An antibody Fv against a VOC family protein from Actinomycetota

The starting design is an Fv facing a VOC family protein, whose sequence here may be a single domain. All structures and binding effects below come from computation, and none has been measured in the laboratory.

Target: MTVVVSGLHHVSIRVQDPDRARDFYEKTLGLPFIEIPVDRAYVAGWKGHPPEGKLLATQIGSTFLILAPPLEGTPDDDRFSERRIGVDHLAFGVDDPAVLEEVVSALEAASVPTAGIEIDPVLGKSYVAFRDPDNVQWEFYLAT

Starting design: VH: EVQLVESGGGLVQPGGSLRLSCAASGFNFSSSSMTWVRQAPGKGLEWVSVIFNDKDIYYADSVKGRFTISRHNSKNTLFLQMNSLRAEDTAVYYCARDDFFLRESVWGQGTTVTVSS VL: DIQMTQSPSSLSASVGDRVTITCRASQSVAPFLNWYQQKPGKAPKLLIFAANTLQTGAPSRFSGSGSGTDFTLTISSLQPEDFATYYCQQYRDLKALTFGQGTKLEIK

Computed backbone of the complex, before any changes:
């Protein structure tokens, strides 16, 4: 059996503070977010009911990136780690190599650690890696 | 298979009231965001109101305080209560499903409201 | 509220022409912009969402572009069935989902 999908519909990331995360993605990376109205009572019965808070979303083509508040009981100091089995990193595809230079400049201006433009040794493509405020591992990756 | 059917339009005098209905079928109505949009004769589209859920309801400035959007989830019906009607409220009124995540925009055929002495 | 201004308000073109319609927002809305097509006596249909993403089933001759406040709908080769009025709509501000005033496209 072959499952036919229309693409990746969305990715949702838990963040400790949606407003702090929004500031990073919008102001440093230039990715604007909007608040999605969510009725928590409407999703009653859903296991792991999200805590009170707002979902923030942006669109990258037909894919949504969602920033979600922590679930109740999440330790205040919990952060992303690629050492846990699961997600290692995420990547934004870019077509214009000049965007990588702009990203490095923006990261440096915001004092966000980066090694600058690197080369993927497997595919030979340029990329810029960094961490968001919750330590989520990201790249801007040259797709051309 | 997804359908929206508006009803309740008609002729009304200024200062009068009307209640528009929008019957929905073919989708999970209770989890969908719903919108009213109107179009005056020969004019463009004007957003009127949106209901995302019971707490997140918004109105255009031109109708605030006079119109109330609501819905009855068990009957799959969206409502627009229009009070203190004015001549400038004369329009075709469309209901639409505008769910942020579904990227499907489904509109009804419209119902006509005429506000005239 | 975010004001959306379209130009031109009307346009005449021939079958096969490349047609461009513009939309300007009073403040930055990218990527949160829709384009709709409306034929006389019919409800609007979504053509483009997220400024540049073609709706499933929309003809590939339609494309959207733009950033910040300035957006363009392009029809690469006009067909007779494209005779309609076109509207942009922003959804950057979910509390006021405002439309442009429309652009009527007529075939010469």
């Amino acid at each position: 059996m072959t499952v036919v999908v229309s693409g990746l519909h969305h990715v949702s990331i838990r963040v400790q503070d949606p407003d702090r995360a929004r500031d990073f993605y919008e102001k440093t990376l230039g990715l604007p977010f909007i608040e999605i109205p969510v009725d928590r009572a409407y999703v009653a019965g859903w296991k792991g009911h999200p805590p009170e808070g707002k979902l923030l979303a942006t669109q990258i083509g037909s894919t949504f990136l969602i920033l979600a508040p922590p679930l109740e009981g999440t330790p205040d100091d919990d952060r992303f780690s690629e050492r846990r089995i699961g997600v290692d990193h995420l990547a934004f595809g870019v077509d214009d190599p000049a965007v990588l230079e702009e990203v490095v400049s923006a990261l440096e201006a915001a004092s966000v650690p980066t090694a600058g433009i690197e080369i993927d040794p497997v595919l030979g493509k340029s990329y810029v890696a960094f961490r968001d405020p919750d330590n989520v591992q990201w790249e801007f990756y040259l797709a051309t | 298979e997804v359908q929206l059917v508006e009803s309740g339009g008609g002729l009304v005098q200024p200062g009068g009231s009307l209640r528009l209905s929008c019957a929905a079928s073919g989708f999970n109505f209770s989890s969908s965001s719903m919108t009213w949009v109107r179009q005056a004769p020969g004019k463009g589209l004007e957003w009127v109101s949106v209901i995302f859920n019971d707490k997140d309801i918004y109105y255009a400035d031109s109708v605030k305080g006079r119109f109330t959007i609501s819905r009855h989830n068990s009957k799959n019906t969206l409502f627009l209560q229009m009070n203190s009607l004015r001549a400038e409220d004369t329009a075709v009124y469309y209901c639409a499903r505008d769910d942020f995540f579904l990227r499907e925009s489904v509109w009804g055929q419209g119902t006509t409201v005429t506000v005239s002495s | 509220d975010i004001q959306m201004t379209q130009s031109p308000s009307s346009l005449s073109a021939s079958v096969g022409d490349r047609v461009t319609i513009t939309c300007r927002a009073s403040q930055s809305v990218a990527p949160f912009l829709n384009w709709y097509q409306q034929k006389p006596g019919k409800a609007p249909k979504l053509l483009i969402f997220a400024a540049n993403t073609l709706q499933t089933g929309a003809p590939s001759r339609f494309s959207g572009s733009g950033s910040g406040t300035d957006f363009t709908l392009t029809i690469s080769s006009l067909q007779p069935e494209d005779f309609a009025t076109y509207y942009c709509q922003q959804y950057r501000d979910l509390k006021a989902l405002t439309f442009g005033q429309g652009t009527k496209l007529e075939i010469k």

Numbering is sequential along each chain. Binder residues are marked VH or VL; all others belong to the target.

The Fv sits across the target's strands. In CDR-H3, VH Phe100 and VH Phe101 cover a hydrophobic patch of Ile34, Ile36, Ala57, Phe64 and Ile66, with a backbone hydrogen bond from VH Phe101 to His9. CDR-H2 meets the loop side at Pro37 and Asp39. VL Phe32 lies along Pro32 to Ile34, VL Tyr91 hydrogen-bonds to Gln59, and VL Arg92 forms a salt bridge with the helix residue Glu26. Each mutant is made from, and compared with, the parent, meaning the best design so far.

Mutant 1. VL Thr53 to Tyr changes a CDR-L2 residue that only grazes Gly61 and Ser62. The mutant ranks far lower, and its position on the target is uncertain. A large ring may not fit beside this loop, though no reliable contacts confirm that.

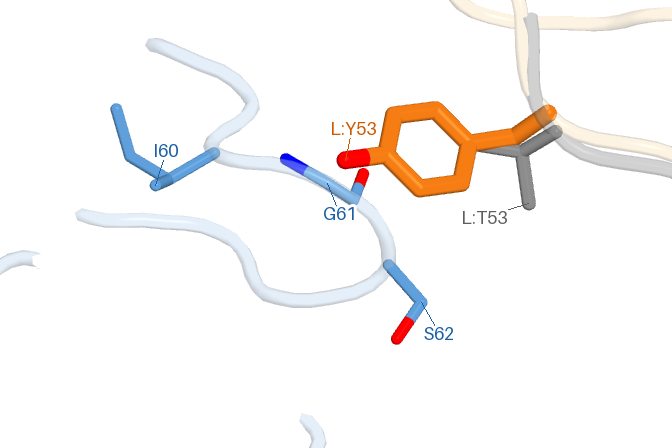
VL Thr53 to Tyr beside Ile60, Gly61 and Ser62, with the old side chain gray, the new one orange and target residues blue. These views use one predicted model apiece and draw its polar contacts as dashes; only those that persist from model to model count as bonds in the text.

Mutant 2. VL Tyr91 to Phe removes the CDR-L3 hydroxyl that hydrogen-bonds to Gln59. Predicted binding is stronger, and this becomes the parent. The ring now rests against Ile34, while VH Phe100 gains Thr58 and VH Phe101 gains Leu55 and Ala57. Peripheral contacts with Pro37, Pro32 and Ser62 fall away. Closer hydrophobic packing at the centre probably outweighs the lost hydrogen bond.

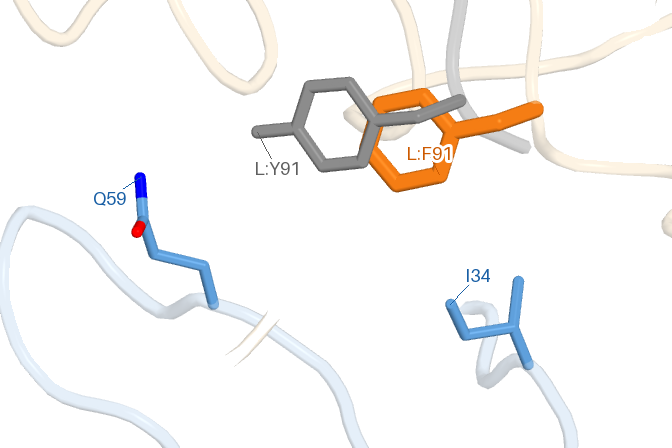
VL Tyr91 to Phe, with Ile34 and Gln59.

Mutant 3. VH Arg103 to Phe replaces a CDR-H3 side chain that hydrogen-bonds to Gln59 and the Ser62 backbone while leaning on Phe64. It is predicted to bind far worse, with no dependable placement. Phenylalanine offers a nonpolar surface but cannot donate those hydrogen bonds, which likely explains the drop.

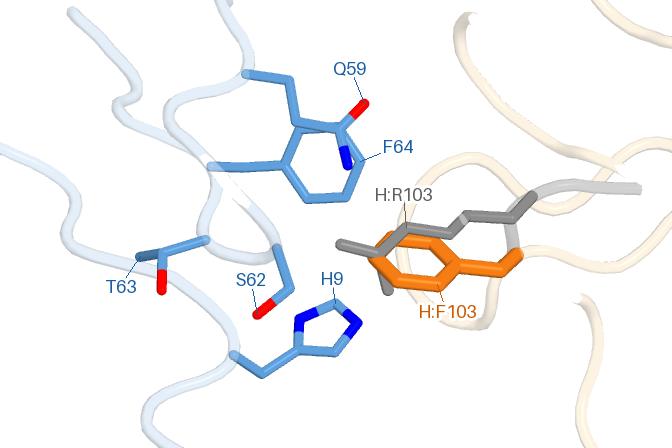
VH Arg103 to Phe among His9, Gln59, Ser62 and Phe64.

Mutant 4. VH Ser30 to Arg alters a CDR-H1 position with no lasting hold on the target. The mutant comes out far behind in the prediction, and the complex is poorly defined. The parent's contacts do not explain this.

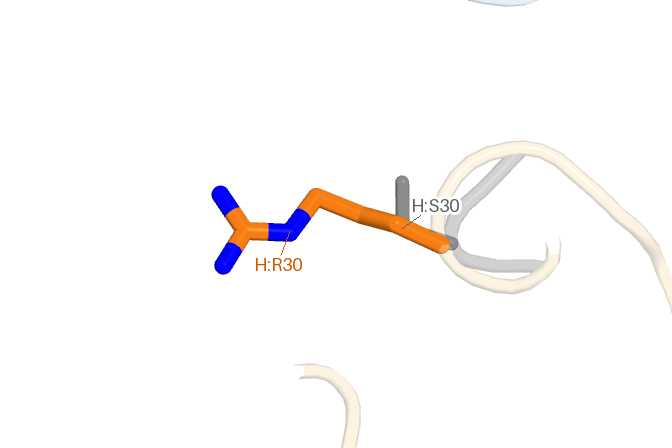
VH Ser30 to Arg, overlaid on the parent's pose, with no target residue near enough to draw.

Mutant 5. VL Phe32 to Ile takes away the CDR-L1 ring lying against Pro32, Phe33, Ile34 and Thr58. This is predicted to impair binding severely, and no trustworthy arrangement emerges. A shorter, branched side chain probably cannot span the surface that the flat ring covers.

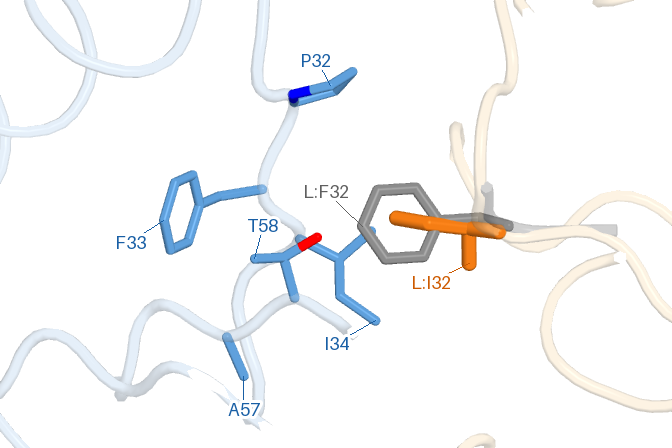
VL Phe32 to Ile, overlaid on the parent's pose, by Pro32, Phe33, Ile34 and Thr58.

Mutant 6. VH Asp56 to Asn neutralizes a CDR-H2 residue in faint contact with Pro37 and Lys54. Predicted binding is about the same, so the parent stays. The asparagine settles against Pro37, and the VH Phe101 backbone bond to His9 reappears. The negative charge seems to matter little here.

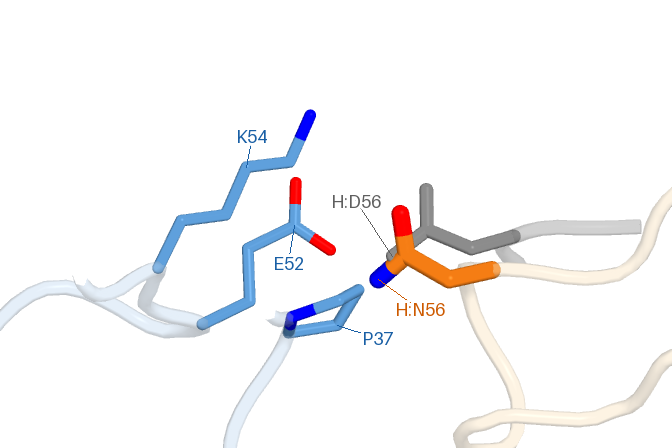
VH Asp56 to Asn near Pro37, Glu52 and Lys54.

Mutant 7. VL Phe32 to Leu returns to the ring that covers Pro32, Phe33, Ile34 and Thr58. The mutant ranks far lower, without a credible docking position. Leucine and isoleucine branch differently yet fare alike, suggesting that this site needs aromatic size and shape as well as hydrophobicity.

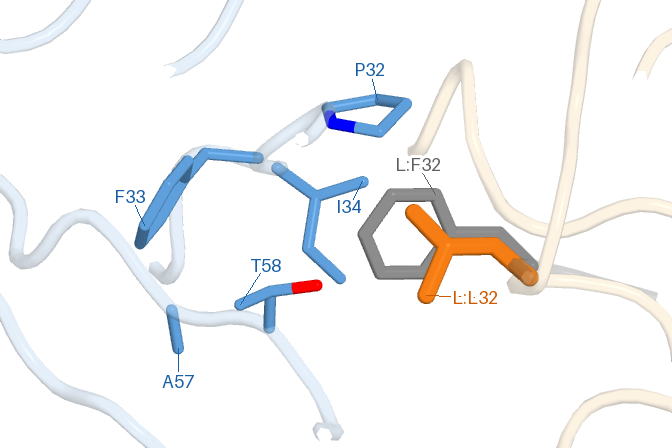
VL Phe32 to Leu, overlaid on the parent's pose, by Pro32, Phe33, Ile34 and Thr58.

Mutant 8. VL Arg92 to Lys changes the CDR-L3 residue that pairs with Glu26, touches Pro32 and lies near the like-charged Arg22. Predicted binding is much weaker, and the Fv's placement is unresolved. Positive charge alone appears insufficient. Arginine's longer reach and broad guanidinium group, able to donate several hydrogen bonds, may be what fits.

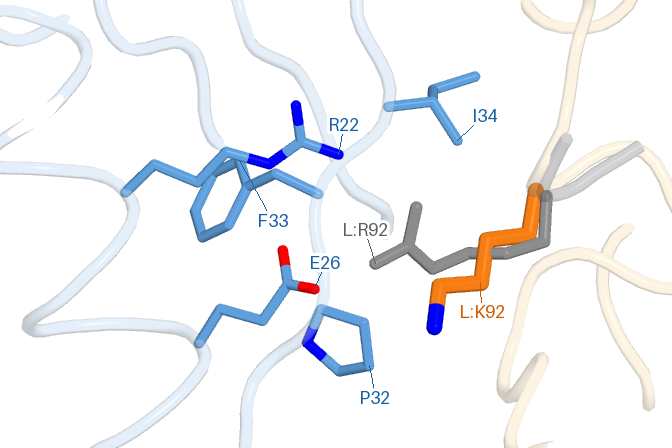
VL Arg92 to Lys, overlaid on the parent's pose, with Arg22, Glu26, Pro32 and Phe33.

Mutant 9. This combines VH Phe100 to Leu, VL Ala50 to Ser, VL Arg92 to Leu and VL Leu94 to Lys. In the parent, VH Phe100 covers Ile34, Ile36, Ala57, Thr58 and Phe64; VL Ala50 brushes Gln59; VL Arg92 pairs with Glu26; and VL Leu94 meets Glu35. The combination is predicted to bind far worse and yields no reliable complex. Shrinking the central ring and removing the salt bridge are both plausible causes, but neither is isolated.

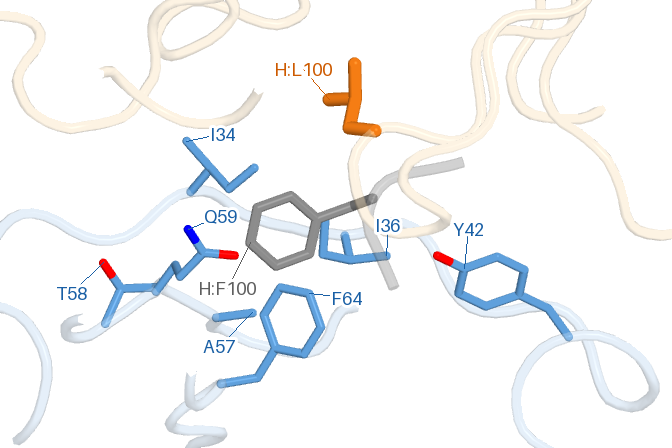
VH Phe100 to Leu, overlaid on the parent's pose, among Ile34, Ile36, Ala57, Thr58 and Phe64.

Mutant 10. VH Ser30 to Leu puts a hydrophobic group at a CDR-H1 position lacking a regular partner. It ranks about level with the parent and is not kept. The leucine reaches Tyr42, but this outlying contact apparently adds little. Since leucine is tolerated, the earlier arginine result may reflect charge or extra length.

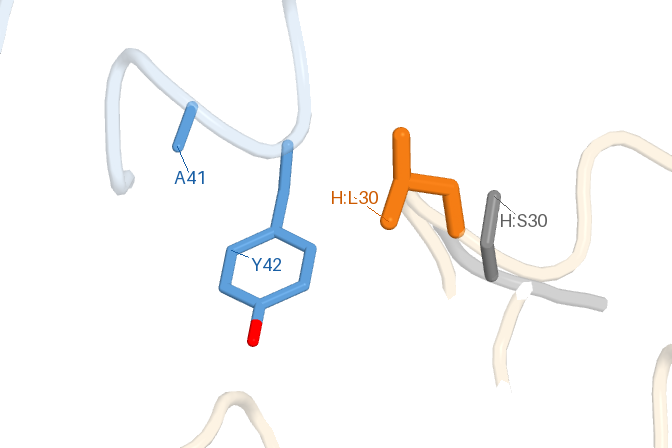
VH Ser30 to Leu beside Ala41 and Tyr42.

Mutant 11. VH Phe52 to Tyr adds a hydroxyl to the CDR-H2 ring resting on Pro37. Predicted binding is essentially unchanged, and the parent remains. Tyrosine keeps the same contact, so the ring presumably does the work while the hydroxyl finds no partner.

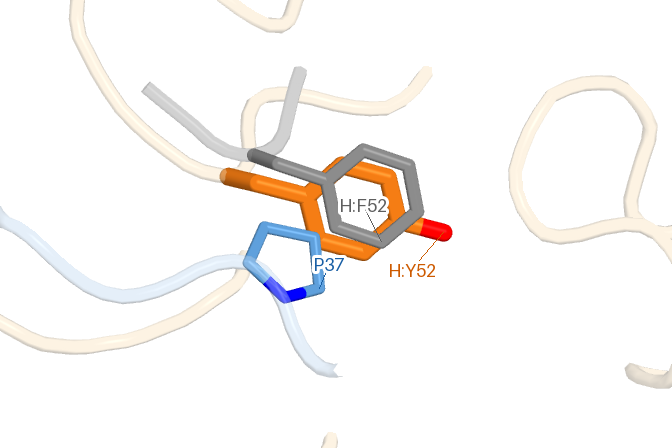
VH Phe52 to Tyr against Pro37.

Mutant 12. The mutations are VH Asp56 to Tyr, VL Ala30 to Ile, VL Ala50 to Leu and VL Arg92 to Met. The first three original residues lightly touch Pro37 and Lys54, Pro32, and Gln59, respectively; VL Arg92 holds the Glu26 salt bridge. The mutant falls far behind in the prediction, with no convincing binding mode. Losing the arginine fits mutants 8 and 9, although crowding by the larger side chains could also contribute.

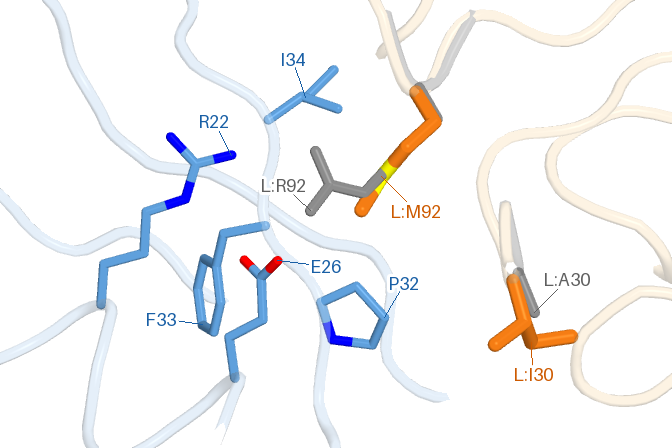
VL Arg92 to Met and VL Ala30 to Ile, overlaid on the parent's pose, near Arg22, Glu26, Pro32 and Phe33.

Mutant 13. VL Pro31 to Phe enlarges a CDR-L1 residue that just skims Pro32, Thr58 and Gln59. It is predicted to improve binding and becomes the parent. The new ring lies against Pro32 and Gln59, probably filling space the proline left open. Neighbouring VL Phe32 gives up Thr58. Across the interface, VH Asn53 meets Asp39, and VH Asp56 contacts Pro37 while approaching the like-charged Glu52.

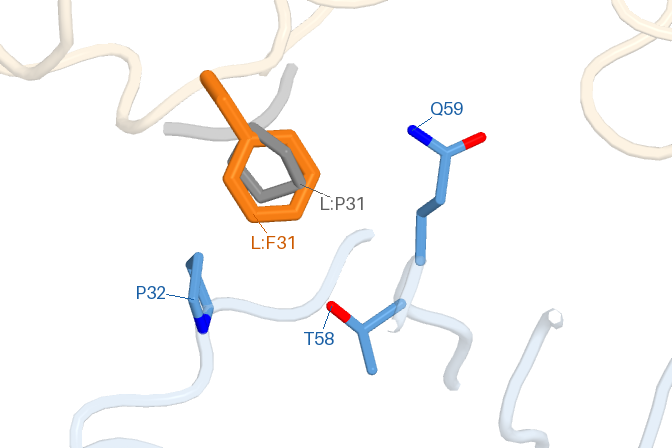
VL Pro31 to Phe, with Pro32, Thr58 and Gln59.

Mutant 14. VH Ser33 to Tyr places a ring at a CDR-H1 position that makes no consistent target contact. The mutant ranks lower. Tyrosine finds no stable partner either, while VL Arg92 loses its hydrogen bond to the Phe33 backbone and VL Leu94 loses Ile36. The added bulk may shift the Fv enough to loosen CDR-L3.

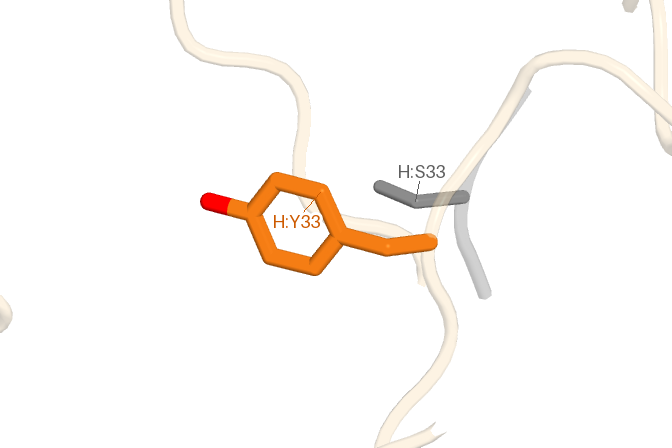
VH Ser33 to Tyr, with no target residue within drawing range.

Mutant 15. VH Phe101 to Ile replaces the CDR-H3 ring touching Ile36, Ala57, Phe64 and Ile66, at a position whose backbone bonds to His9. Predicted binding is far weaker. Isoleucine retains His9, Ile36 and Ile66 but misses Ala57 and Phe64, and VH Phe100 loses Ile36 and Ala57. The adjacent rings appear to fill the patch together, so shrinking one also unsettles the other.

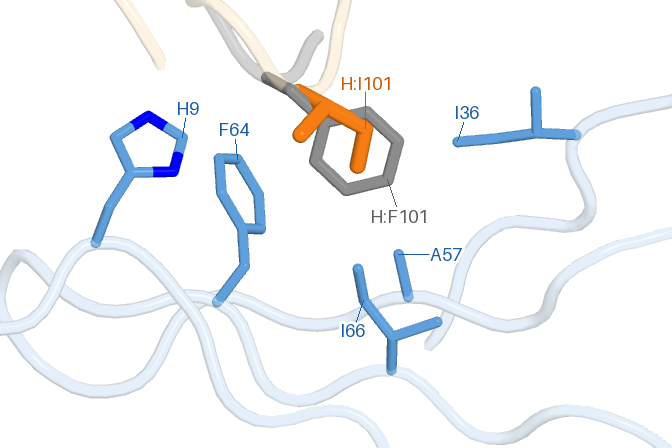
VH Phe101 to Ile among His9, Ile36, Ala57, Phe64 and Ile66.

Mutant 16. Here VH Phe100 to Leu accompanies VL Ala30 to Ser, VL Leu94 to Thr and VL Lys95 to Phe. VH Phe100 spans the hydrophobic patch, VL Ala30 meets Pro32, VL Leu94 covers Ile34 and Ile36, and VL Lys95 grazes Glu35 and Pro37. The mutant is predicted to bind far worse. VH Leu100 keeps Ile34 and Ile36 but loses Ala57, Thr58 and Phe64. VL Ser30 retains Pro32, VL Thr94 trades Ile36 for a hydrogen bond to the Glu35 backbone, and VL Phe95 lies on Glu35 and Pro37. The gains at the rim probably cannot offset thinner central packing, though no single mutation can be blamed.

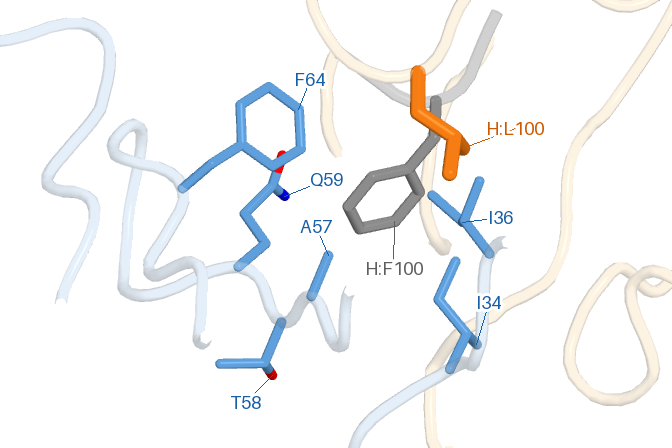
VH Phe100 to Leu, with Ile34, Ile36, Ala57, Thr58 and Phe64.

Mutant 17. This joins VH Ser33 to Tyr, VH Asp56 to Tyr, VL Asn52 to Ser and VL Leu97 to Thr. Of the original residues, only VH Asp56 regularly contacts the target, resting on Pro37 near Glu52. The mutant comes out ahead in the prediction and is kept. VH Tyr56 holds Pro37 without the like-charge pairing, VH Tyr33 brushes Pro37, and both VL positions remain out of contact. VH Ser31 now hydrogen-bonds to Asp39, and VH Phe52 extends to Val38 and Asp39, while VH Asn53 loses Asp39. A better fit along this loop is a plausible reason, but the credit belongs to the set: VH Ser33 to Tyr alone ranks lower.

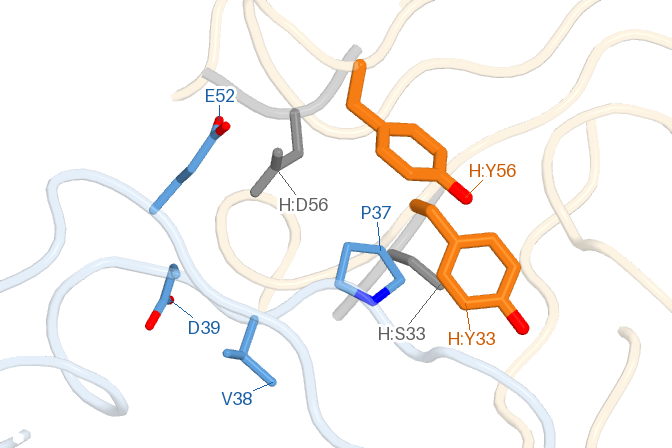
VH Asp56 to Tyr and VH Ser33 to Tyr beside Pro37, Val38, Asp39 and Glu52.

Mutant 17 is the best design overall. It carries VH Tyr33 and Tyr56 with VL Phe31, Ser52, Phe91 and Thr97, is predicted to bind far better than the start, and has a confidently modelled interface.

Final design: VH: EVQLVESGGGLVQPGGSLRLSCAASGFNFSSSYMTWVRQAPGKGLEWVSVIFNDKYIYYADSVKGRFTISRHNSKNTLFLQMNSLRAEDTAVYYCARDDFFLRESVWGQGTTVTVSS VL: DIQMTQSPSSLSASVGDRVTITCRASQSVAFFLNWYQQKPGKAPKLLIFAASTLQTGAPSRFSGSGSGTDFTLTISSLQPEDFATYYCQQFRDLKATTFGQGTKLEIK

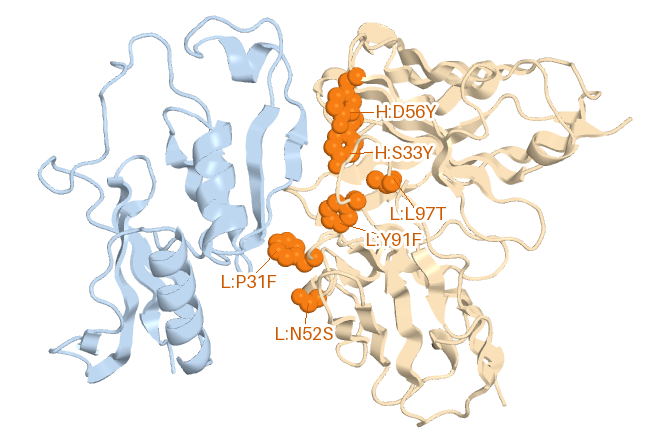
The final complex, with the target pale blue, the binder pale orange and side chains differing from the start as orange spheres.

The predictions favor an aromatic centre for this target. VH Phe100 and Phe101 cover Ile34, Ile36, Ala57, Phe64 and Ile66, flanked by the nonpolar VL Phe91 and Leu94. VL Phe31 and Phe32 extend that cover over Pro32 and its neighbours. Polar anchors are favored alongside: VH Arg103 for Gln59 and the Ser62 backbone, and VL Arg92 for Glu26 and the Phe33 backbone. At Pro37, either Phe or Tyr suits VH position 52, and VH Tyr33 and Tyr56 are supported only within their combination.

The predictions disfavor smaller aliphatic replacements for VL Phe32, VH Phe101 and probably VH Phe100, and replacing either anchoring arginine, even with lysine at VL position 92. They also disfavor tyrosine at VL position 53, where the threonine hydrogen-bonds to Gln59 in the final model, and arginine at VH position 30. Extra contacts at the rim are not expected to make up for a loosened centre.